The target is the large ribosomal subunit protein uL29 from Pseudomonadota.

Target sequence: MKAKELRTKSPETLQEQLEGLLREQFNLRMQRGVGQLTRPSLMRAVRREIARIKTVMTELQAGAKS

Starting antibody Fv, numbered sequentially along each chain: VH: QVQLVQSGAEVKKPGSSVKVSCKASGGSLRNKLVSWVRQAPGQGLEWMGWIIPKYDLTNYAQKFQGRVIITADESSNTAYMELNSLKSEDTAVYYCAKDDYDVGGGGSPYSDGPLDIWGQGTMVTVSS VL: DIVLTQTPLSLPVSLGDQASISCRSSQSLLLGNGDNNLHWYLQKPGQSPKLLIYKASNRVSGVPDRFSGSGSGTDFTLKISRVEAEDLGVYFCSQDQGDDGITFGAGTKLELK

The predicted pose of the binder on its target:
């Protein structure tokens, strides 16, 4: 999801998405640990989206403080 | 068994956009990985990108980055691919396909993920 | 970016012949659990591709046992022990291990002499 679309979501929705992706990242790390990770590109995509959501949440929080 | 049914053929002018739909029946796409693959006449298969609808998570092939938008609508169980700024070399059959990946499985997560179910294809012709 | 090189690109046969198709990967597709992350598809004329073999050697349910996949690491082979008319079409190998998503081989067209 692009950062522009993420900025239209409520903080509660962003938090729910972040938690879901963190659980998926954990599952992918377990797969990698047992040699079953078939899609490293999925792990990378999950990492990128987690980072994007955290950045947007920080931006929205900073805007509210200013 | 999941079936994927795509929207009908389209004829487009250069510079325009196309949006192809891919509706699933017999199972939900929410927890699956849906890829879009195209095939120019007489040519091989070219992967464009995928979406995981549960997370609205996309990954695009570098060649299409900036021109392709892949989305999904859970309520209609439909995935979409939009390709912008069309050129004549974008004339192709566009396929959606899902893999046998189960996002968010319990315990020990794993994926067996080849593209196991394909749509029938959508011919997009770009001509002046 | 993982490149899959298929040989031959065209394979003329007579019905009943044995056919052998090669797929070579620019990087190893061998996973830590011993599986190989390579898949084979058949596209019959006028149809969408259909999965035949997953993880190098596993036939999809309903695929005849005259189809067999083998190989490991970078070198993979699809064999058809006795070609039938329904086997004609284009065969693609694919992988989804690279950083940039899925890639396909260029295809091998199995056709009548």
């Amino acid at each position: 999801m692009k950062a522009k679309e993420l900025r239209t979501k409520s903080p509660e929705t962003l938090q729910e998405q972040l938690e879901g992706l963190l659980r998926e990242q954990f599952n992918l790390r377990m797969q990698r640990g047992v040699g079953q990770l078939t899609r490293p590109s999925l792990m990378r995509a999950v990492r990128r989206e987690i980072a994007r959501i955290k950045t947007v949440m920080t931006e929205l929080q900073a805007g509210a403080k200013s | 068994q999941v079936q994927l049914v795509q929207s009908g053929a389209e004829v487009k002018k250069p510079g325009s956009s196309v949006k192809v739909s891919c509706k699933a029946s017999g199972g939900s796409l929410r927890n699956k990985l849906v890829s879009w693959v195209r095939q120019a006449p007489g040519q091989g298969l070219e992967w464009m990108g995928w979406i995981i609808p549960k997370y609205d998570l996309t990954n695009y092939a570098q060649k299409f980055q900036g021109r392709v938008i892949i989305t999904a609508d859970e309520s209609s169980n439909t995935a979409y691919m939009e390709l912008n700024s069309l050129k004549s070399e974008d004339t192709a059959v566009y396929y959606c396909a899902k893999d046998d990946y189960d996002v968010g499985g319990g315990g020990s997560p794993y994926s067996d993920g080849p593209l196991d179910i394909w749509g029938q294809g959508t011919m997009v012709t770009v001509s002046s | 970016d993982i490149v899959l090189t298929q040989t031959p690109l065209s394979l003329p046969v007579s019905l009943g012949d044995q056919a052998s198709i090669s797929c070579r990967s620019s990087q190893s597709l061998l996973l830590g659990n011993g599986d190989n992350n390579l898949h084979w598809y058949l596209q019959k004329p006028g149809q969408s591709p259909k999965l035949l073999i997953y993880k190098a050697s596993n036939r999809v349910s309903g695929v005849p046992d005259r189809f067999s996949g083998s190989g490991s690491g970078t070198d993979f082979t699809l064999k058809i022990s006795r070609v039938e008319a329904e086997d004609l079409g284009v065969y693609f190998c694919s992988q989804d291990q690279g950083d940039d998503g899925i890639t396909f081989g260029a295809g091998t067209k199995l056709e009548l002499k």

All structures and effects described here are computed, and none has been measured by experiment.

Predicted binding strength for the VH G113I/VL D96E mutant seems higher than for the starting design. In CDR-H3, the glycine's backbone hydrogen bond to target R39 gives way to a faint contact from isoleucine. In CDR-L3, the longer glutamate retains the aspartate's packing and salt bridge with R39. VH Y101 and V103 gain packing on target R39 and E24, respectively, while VH Y55 and VL L31 lose some. Neither substitution explains the gain by itself. This mutant becomes the parent for subsequent changes.

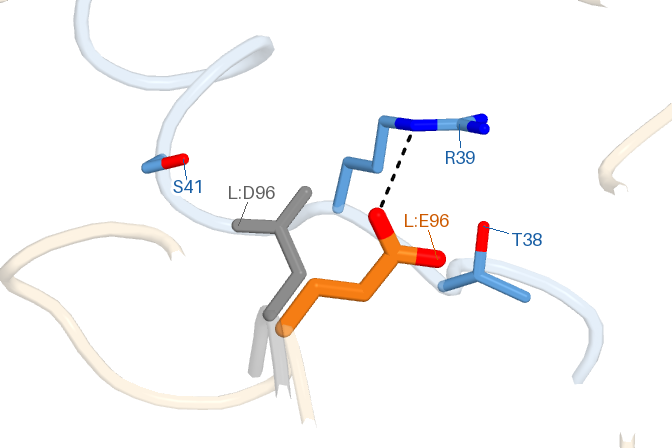
VL D96E beside target T38, R39 and S41, with the old side chain gray, the new one orange and target residues blue. These views use one predicted model apiece and draw its polar contacts as dashes; the discussion ignores those that don't recur across predictions.

Modelled binding under VH L57W/VH I113V/VL E96Q/VL G101L is severely impaired. In CDR-H2, tryptophan adds target L21 and L42 to the leucine's contacts with A45, V46 and E49, but VH W50 loses its packing on L42 and A45, possibly displaced by the larger ring. VL Q96 offers target R39 a hydrogen bond in place of a salt bridge, and neither VH V113 nor VL L101 makes steady contact. Crowding and the lost charge may both contribute.

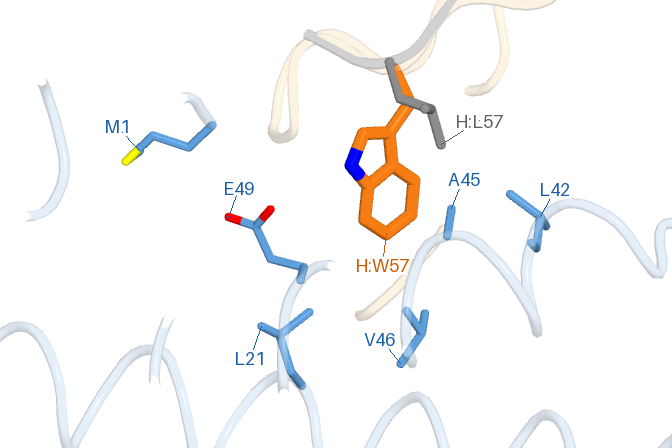
VH L57W near target L21, L42, A45, V46 and E49, with the old binder overlaid on the new pose.

The complex between the target and the VH S111N/VL G101L mutant is predicted to be about as tight as the parent's. VH position 111 makes no steady contact as serine or asparagine. The CDR-L3 leucine packs on target S41, which glycine only grazed, but a small polar residue probably offers it little hydrophobic surface. The parent is retained.

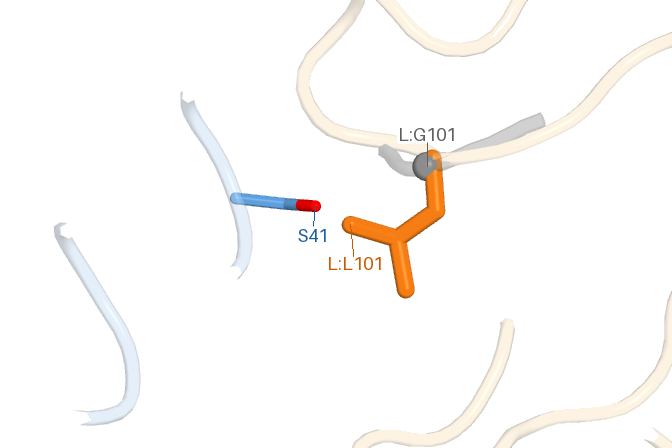
VL G101L beside target S41.

One would expect VH N59W/VH V103P to bind about as tightly as the parent. In CDR-H2, tryptophan packs along target S41, R44, A45 and R48, where asparagine hardly reached the helix. In CDR-H3, proline gives up most of the valine's contact with target E24, and VH Y55 loses its hydrogen bond to the backbone of target G20. Gains and losses may cancel, and the pair is not kept.

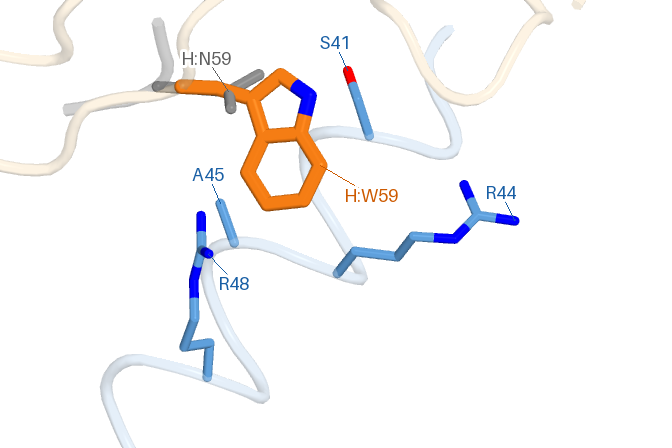
VH N59W against target S41, R44, A45 and R48.

Computed binding strength for VH W50L/VH N59E seems level with the parent, which stays in place. Leucine trades the tryptophan's packing on target L42 and A45 for packing on R39, while glutamate hydrogen-bonds to target S41. VH D56 also forms a salt bridge with target K2. The ring at VH 50 thus appears replaceable, at least alongside these new polar contacts.

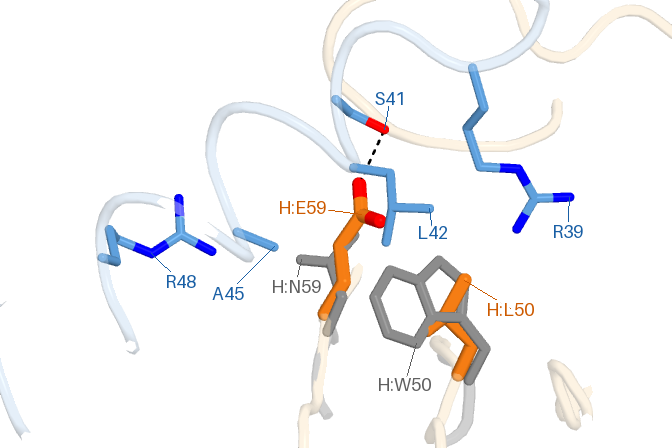
VH W50L/VH N59E near target R39, S41, L42, A45 and R48.

Predicted binding under VH D56N/VH D99V/VL Q97R/VL D99N is impaired. VH N56 removes a negative charge near target E5 and gains a backbone hydrogen bond with M1. However, valine cannot maintain the salt bridge from VH D99 in CDR-H3 to target R39, and VL N99 loses the hydrogen bond its backbone made to target R44. VL position 97 remains marginal to the interface. The lost salt bridge is a plausible cause, though it is not isolated.

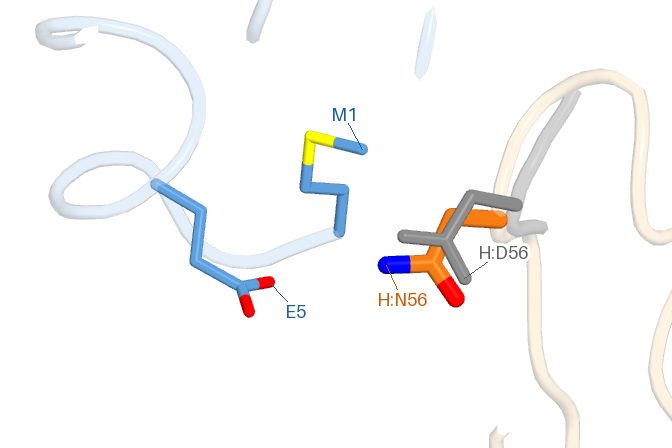
VH D56N near target M1 and E5.

The VH D56Y/VL G32L mutant is modelled to bind less tightly than the parent. Tyrosine, like asparagine, removes the like charge near target E5 and forms a backbone hydrogen bond with M1. In CDR-L1, leucine packs on target G35 but forfeits the glycine's backbone-to-backbone hydrogen bond with it. Glycine may permit a close approach between the loops that a side chain disturbs.

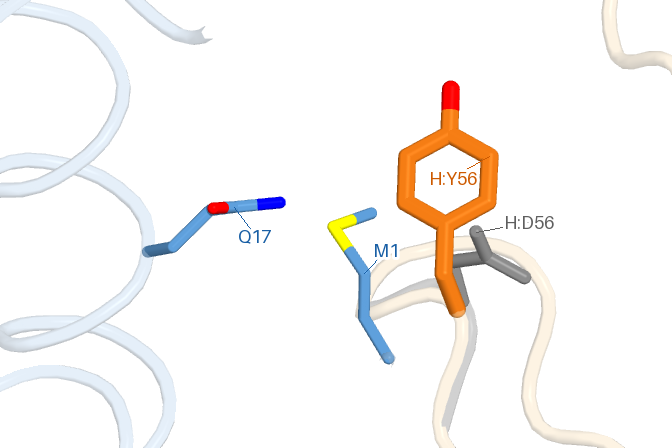
VH D56Y near target M1 and Q17.

One would expect VH Y101I/VH I113L/VL L31F/VL G32F to bind far more weakly than the parent. VH Y101 hydrogen-bonded to target E24 and packed on R39, whereas isoleucine, lacking both hydroxyl and ring, only brushes T38 and R39. VH L113 makes no steady contact. VL F31 gains packing on target L37 and P40, but VL G32F and the neighbouring N33 both lose their backbone hydrogen bonds to target G35. The added hydrophobic bulk seems a poor exchange for these polar contacts.

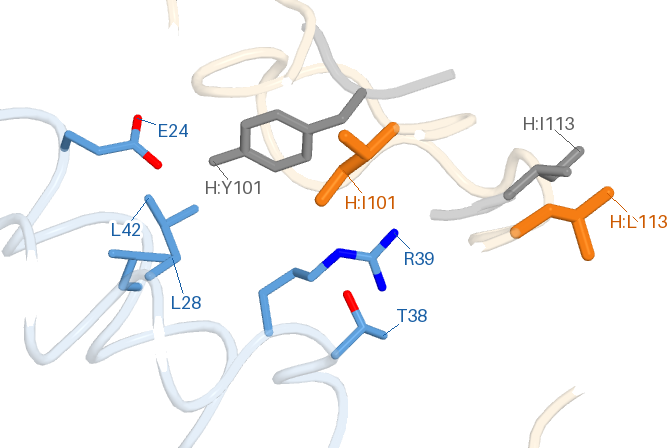
VH Y101I/VH I113L near target E24, L28, T38, R39 and L42.

Predicted binding strength for VH T58G/VH S108Y seems higher than for the parent. Glycine removes a marginal CDR-H2 contact with target M1. In CDR-H3, where serine made no steady contact, tyrosine packs on target V34, and the backbone of VH G105 gains a hydrogen bond to target N27. Covering a hydrophobic side chain with an aromatic ring is the likelier source of the gain. This mutant becomes the parent.

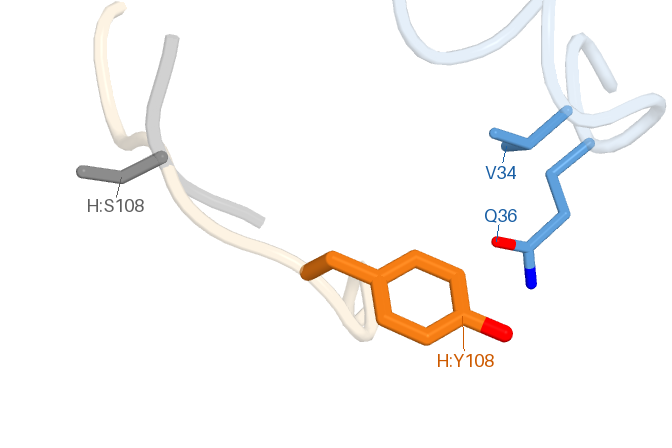
VH S108Y near target V34 and Q36, with the old binder overlaid on the new pose.

Computed binding under VH G58T/VH V103I/VH Y110H/VL G98N is improved. Threonine returns to VH 58 without steady contact, and VL N98 only skims target P40 and S41. VH I103 keeps the valine's packing on target E24 and also reaches L42. VH H110 abandons the tyrosine's packing on target M30, Q31 and V34, but VH Y108 extends onto M30 and the backbone of VH G106 hydrogen-bonds to Q31. CDR-H3 appears to settle differently against the helix, although no one substitution can be credited. All four are carried into the new parent.

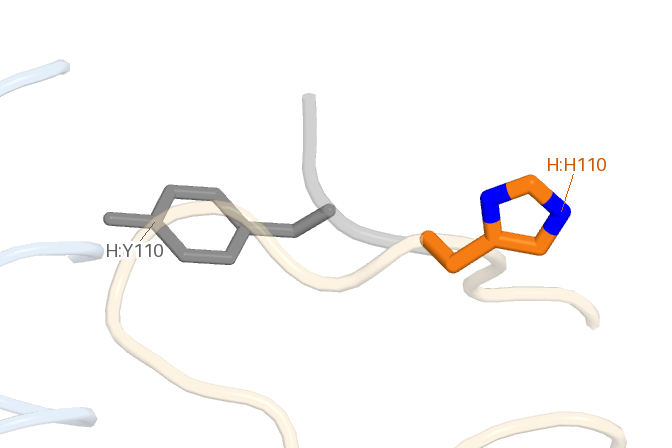
VH Y110H, with the old binder overlaid on the new pose and no target residue near enough to draw.

The complex with VH I103G/VL N98G is predicted to be less tight than the parent's. VH G103 loses the isoleucine's packing on target L42 and scarcely meets E24, while VH Y101 exchanges its hydrogen bond to target Q31 for one to E24. Since VL position 98 is peripheral in either form, the missing hydrophobic side chain at VH 103 is the more probable cause.

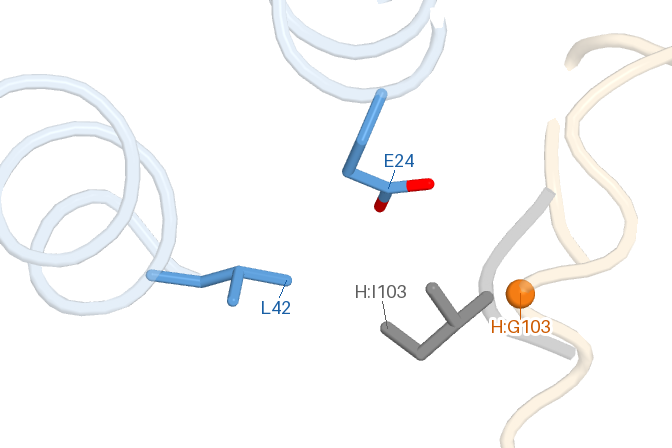
VH I103G beside target E24 and L42.

One would expect VH G107R/VH P114T to bind far more weakly than the parent. Glycine lay lightly against target N27, M30 and Q31, but arginine grazes only N27. VH position 114 stays at the fringe of target R39. Elsewhere, VH Y101 and G106 lose their hydrogen bonds to target Q31, and VH I103 leaves L42. Replacing a glycine and a proline, both of which shape the backbone, probably alters the conformation of CDR-H3.

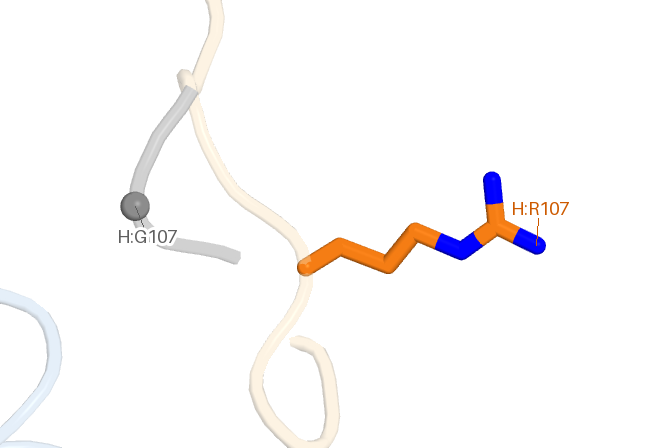
VH G107R, with the old binder overlaid on the new pose and no target residue near enough to draw.

Modelled binding strength for VH D99T/VH P109H seems lower than for the parent. Threonine, like valine earlier, loses the salt bridge to target R39. Histidine gives up the proline's packing on target Q31 for a faint contact with Q36, and the bond from VH G106 to Q31 disappears. New salt bridges from VL E96 and D100 to target R39 and R44, respectively, apparently do not compensate.

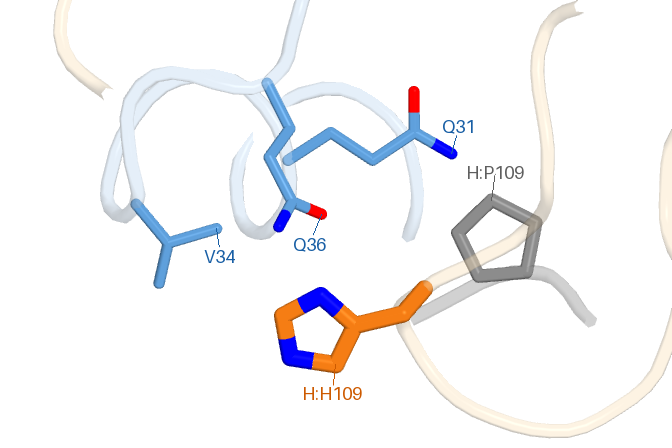
VH P109H near target Q31, V34 and Q36.

Predicted binding under VH Y108R/VL L31V is severely impaired. The tyrosine covered target M30 and V34, whereas arginine finds no steady contact, and VH G106 and P109 lose their hold on target Q31. VL position 31 touches the target only lightly with either residue. The result is consistent with a hydrophobic patch that suits a ring better than a charged side chain.

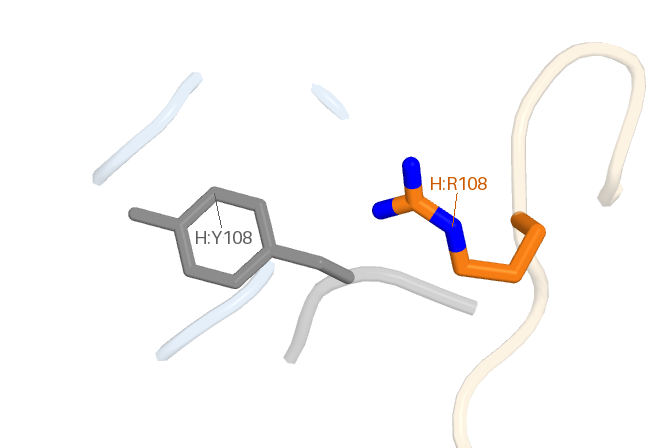
VH Y108R, with the old binder overlaid on the new pose and no target residue near enough to draw.

The VH L33I/VH P109R/VH D112S/VH I113V mutant is computed to bind far less tightly than the parent. In CDR-H1, isoleucine preserves packing on target R39. VH D112 hydrogen-bonded to target T38 and formed a salt bridge with R39, and serine does neither. VH R109 leaves target Q31, VH V113 makes no steady contact, and VH Y108 slips off target M30. Losing both a charge pair and CDR-H3 packing plausibly accounts for the decline.

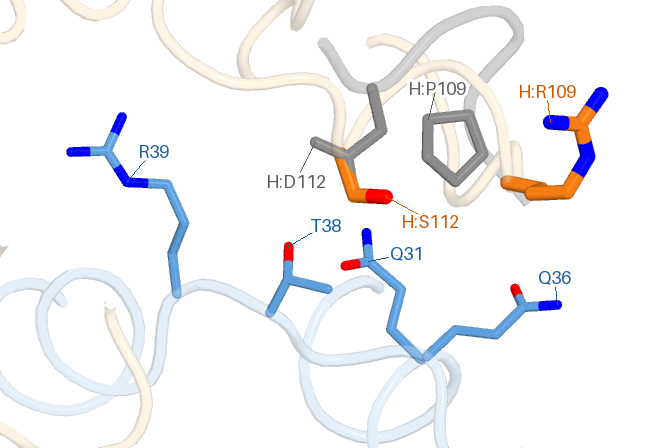
VH D112S/VH P109R near target Q31, Q36, T38 and R39.

The best design overall is therefore the tenth mutant, which differs from the start by VH V103I/S108Y/Y110H/G113I and VL D96E/G98N. Its interface is modelled with confidence, and its predicted binding is far stronger than that of the starting design.

Final sequence: VH: QVQLVQSGAEVKKPGSSVKVSCKASGGSLRNKLVSWVRQAPGQGLEWMGWIIPKYDLTNYAQKFQGRVIITADESSNTAYMELNSLKSEDTAVYYCAKDDYDIGGGGYPHSDIPLDIWGQGTMVTVSS VL: DIVLTQTPLSLPVSLGDQASISCRSSQSLLLGNGDNNLHWYLQKPGQSPKLLIYKASNRVSGVPDRFSGSGSGTDFTLKISRVEAEDLGVYFCSQEQNDDGITFGAGTKLELK

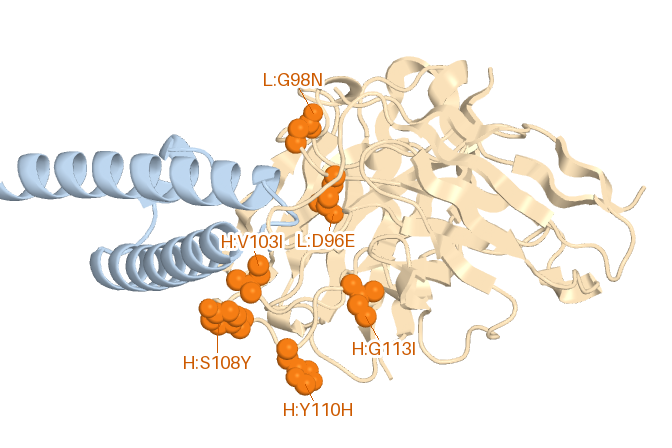
The whole final complex, with the target pale blue, the binder pale orange and side chains that differ from the start as orange spheres.

Against this target, the predictions favor acidic residues around target R39, at VH 99, VH 112 and VL 96, with VH L33 and Y101 packing on the arginine. They favor an aromatic ring at VH 108 over target M30 and V34, and a branched hydrophobic residue at VH 103 against target E24 and L42. CDR-H2 covers the helices, with VH Y55 on target G20 and L21 and VH L57 on A45, V46 and E49. The CDR-H3 glycines and prolines are best retained, as is VL G32, apparently because they support backbone hydrogen bonds to target Q31 and G35.

The predictions disfavor neutralizing the acids around target R39, placing arginine at VH 107–109, and adding a bulky side chain at VL 32, although each change was made alongside others. Extra bulk near target S41 brings no evident benefit.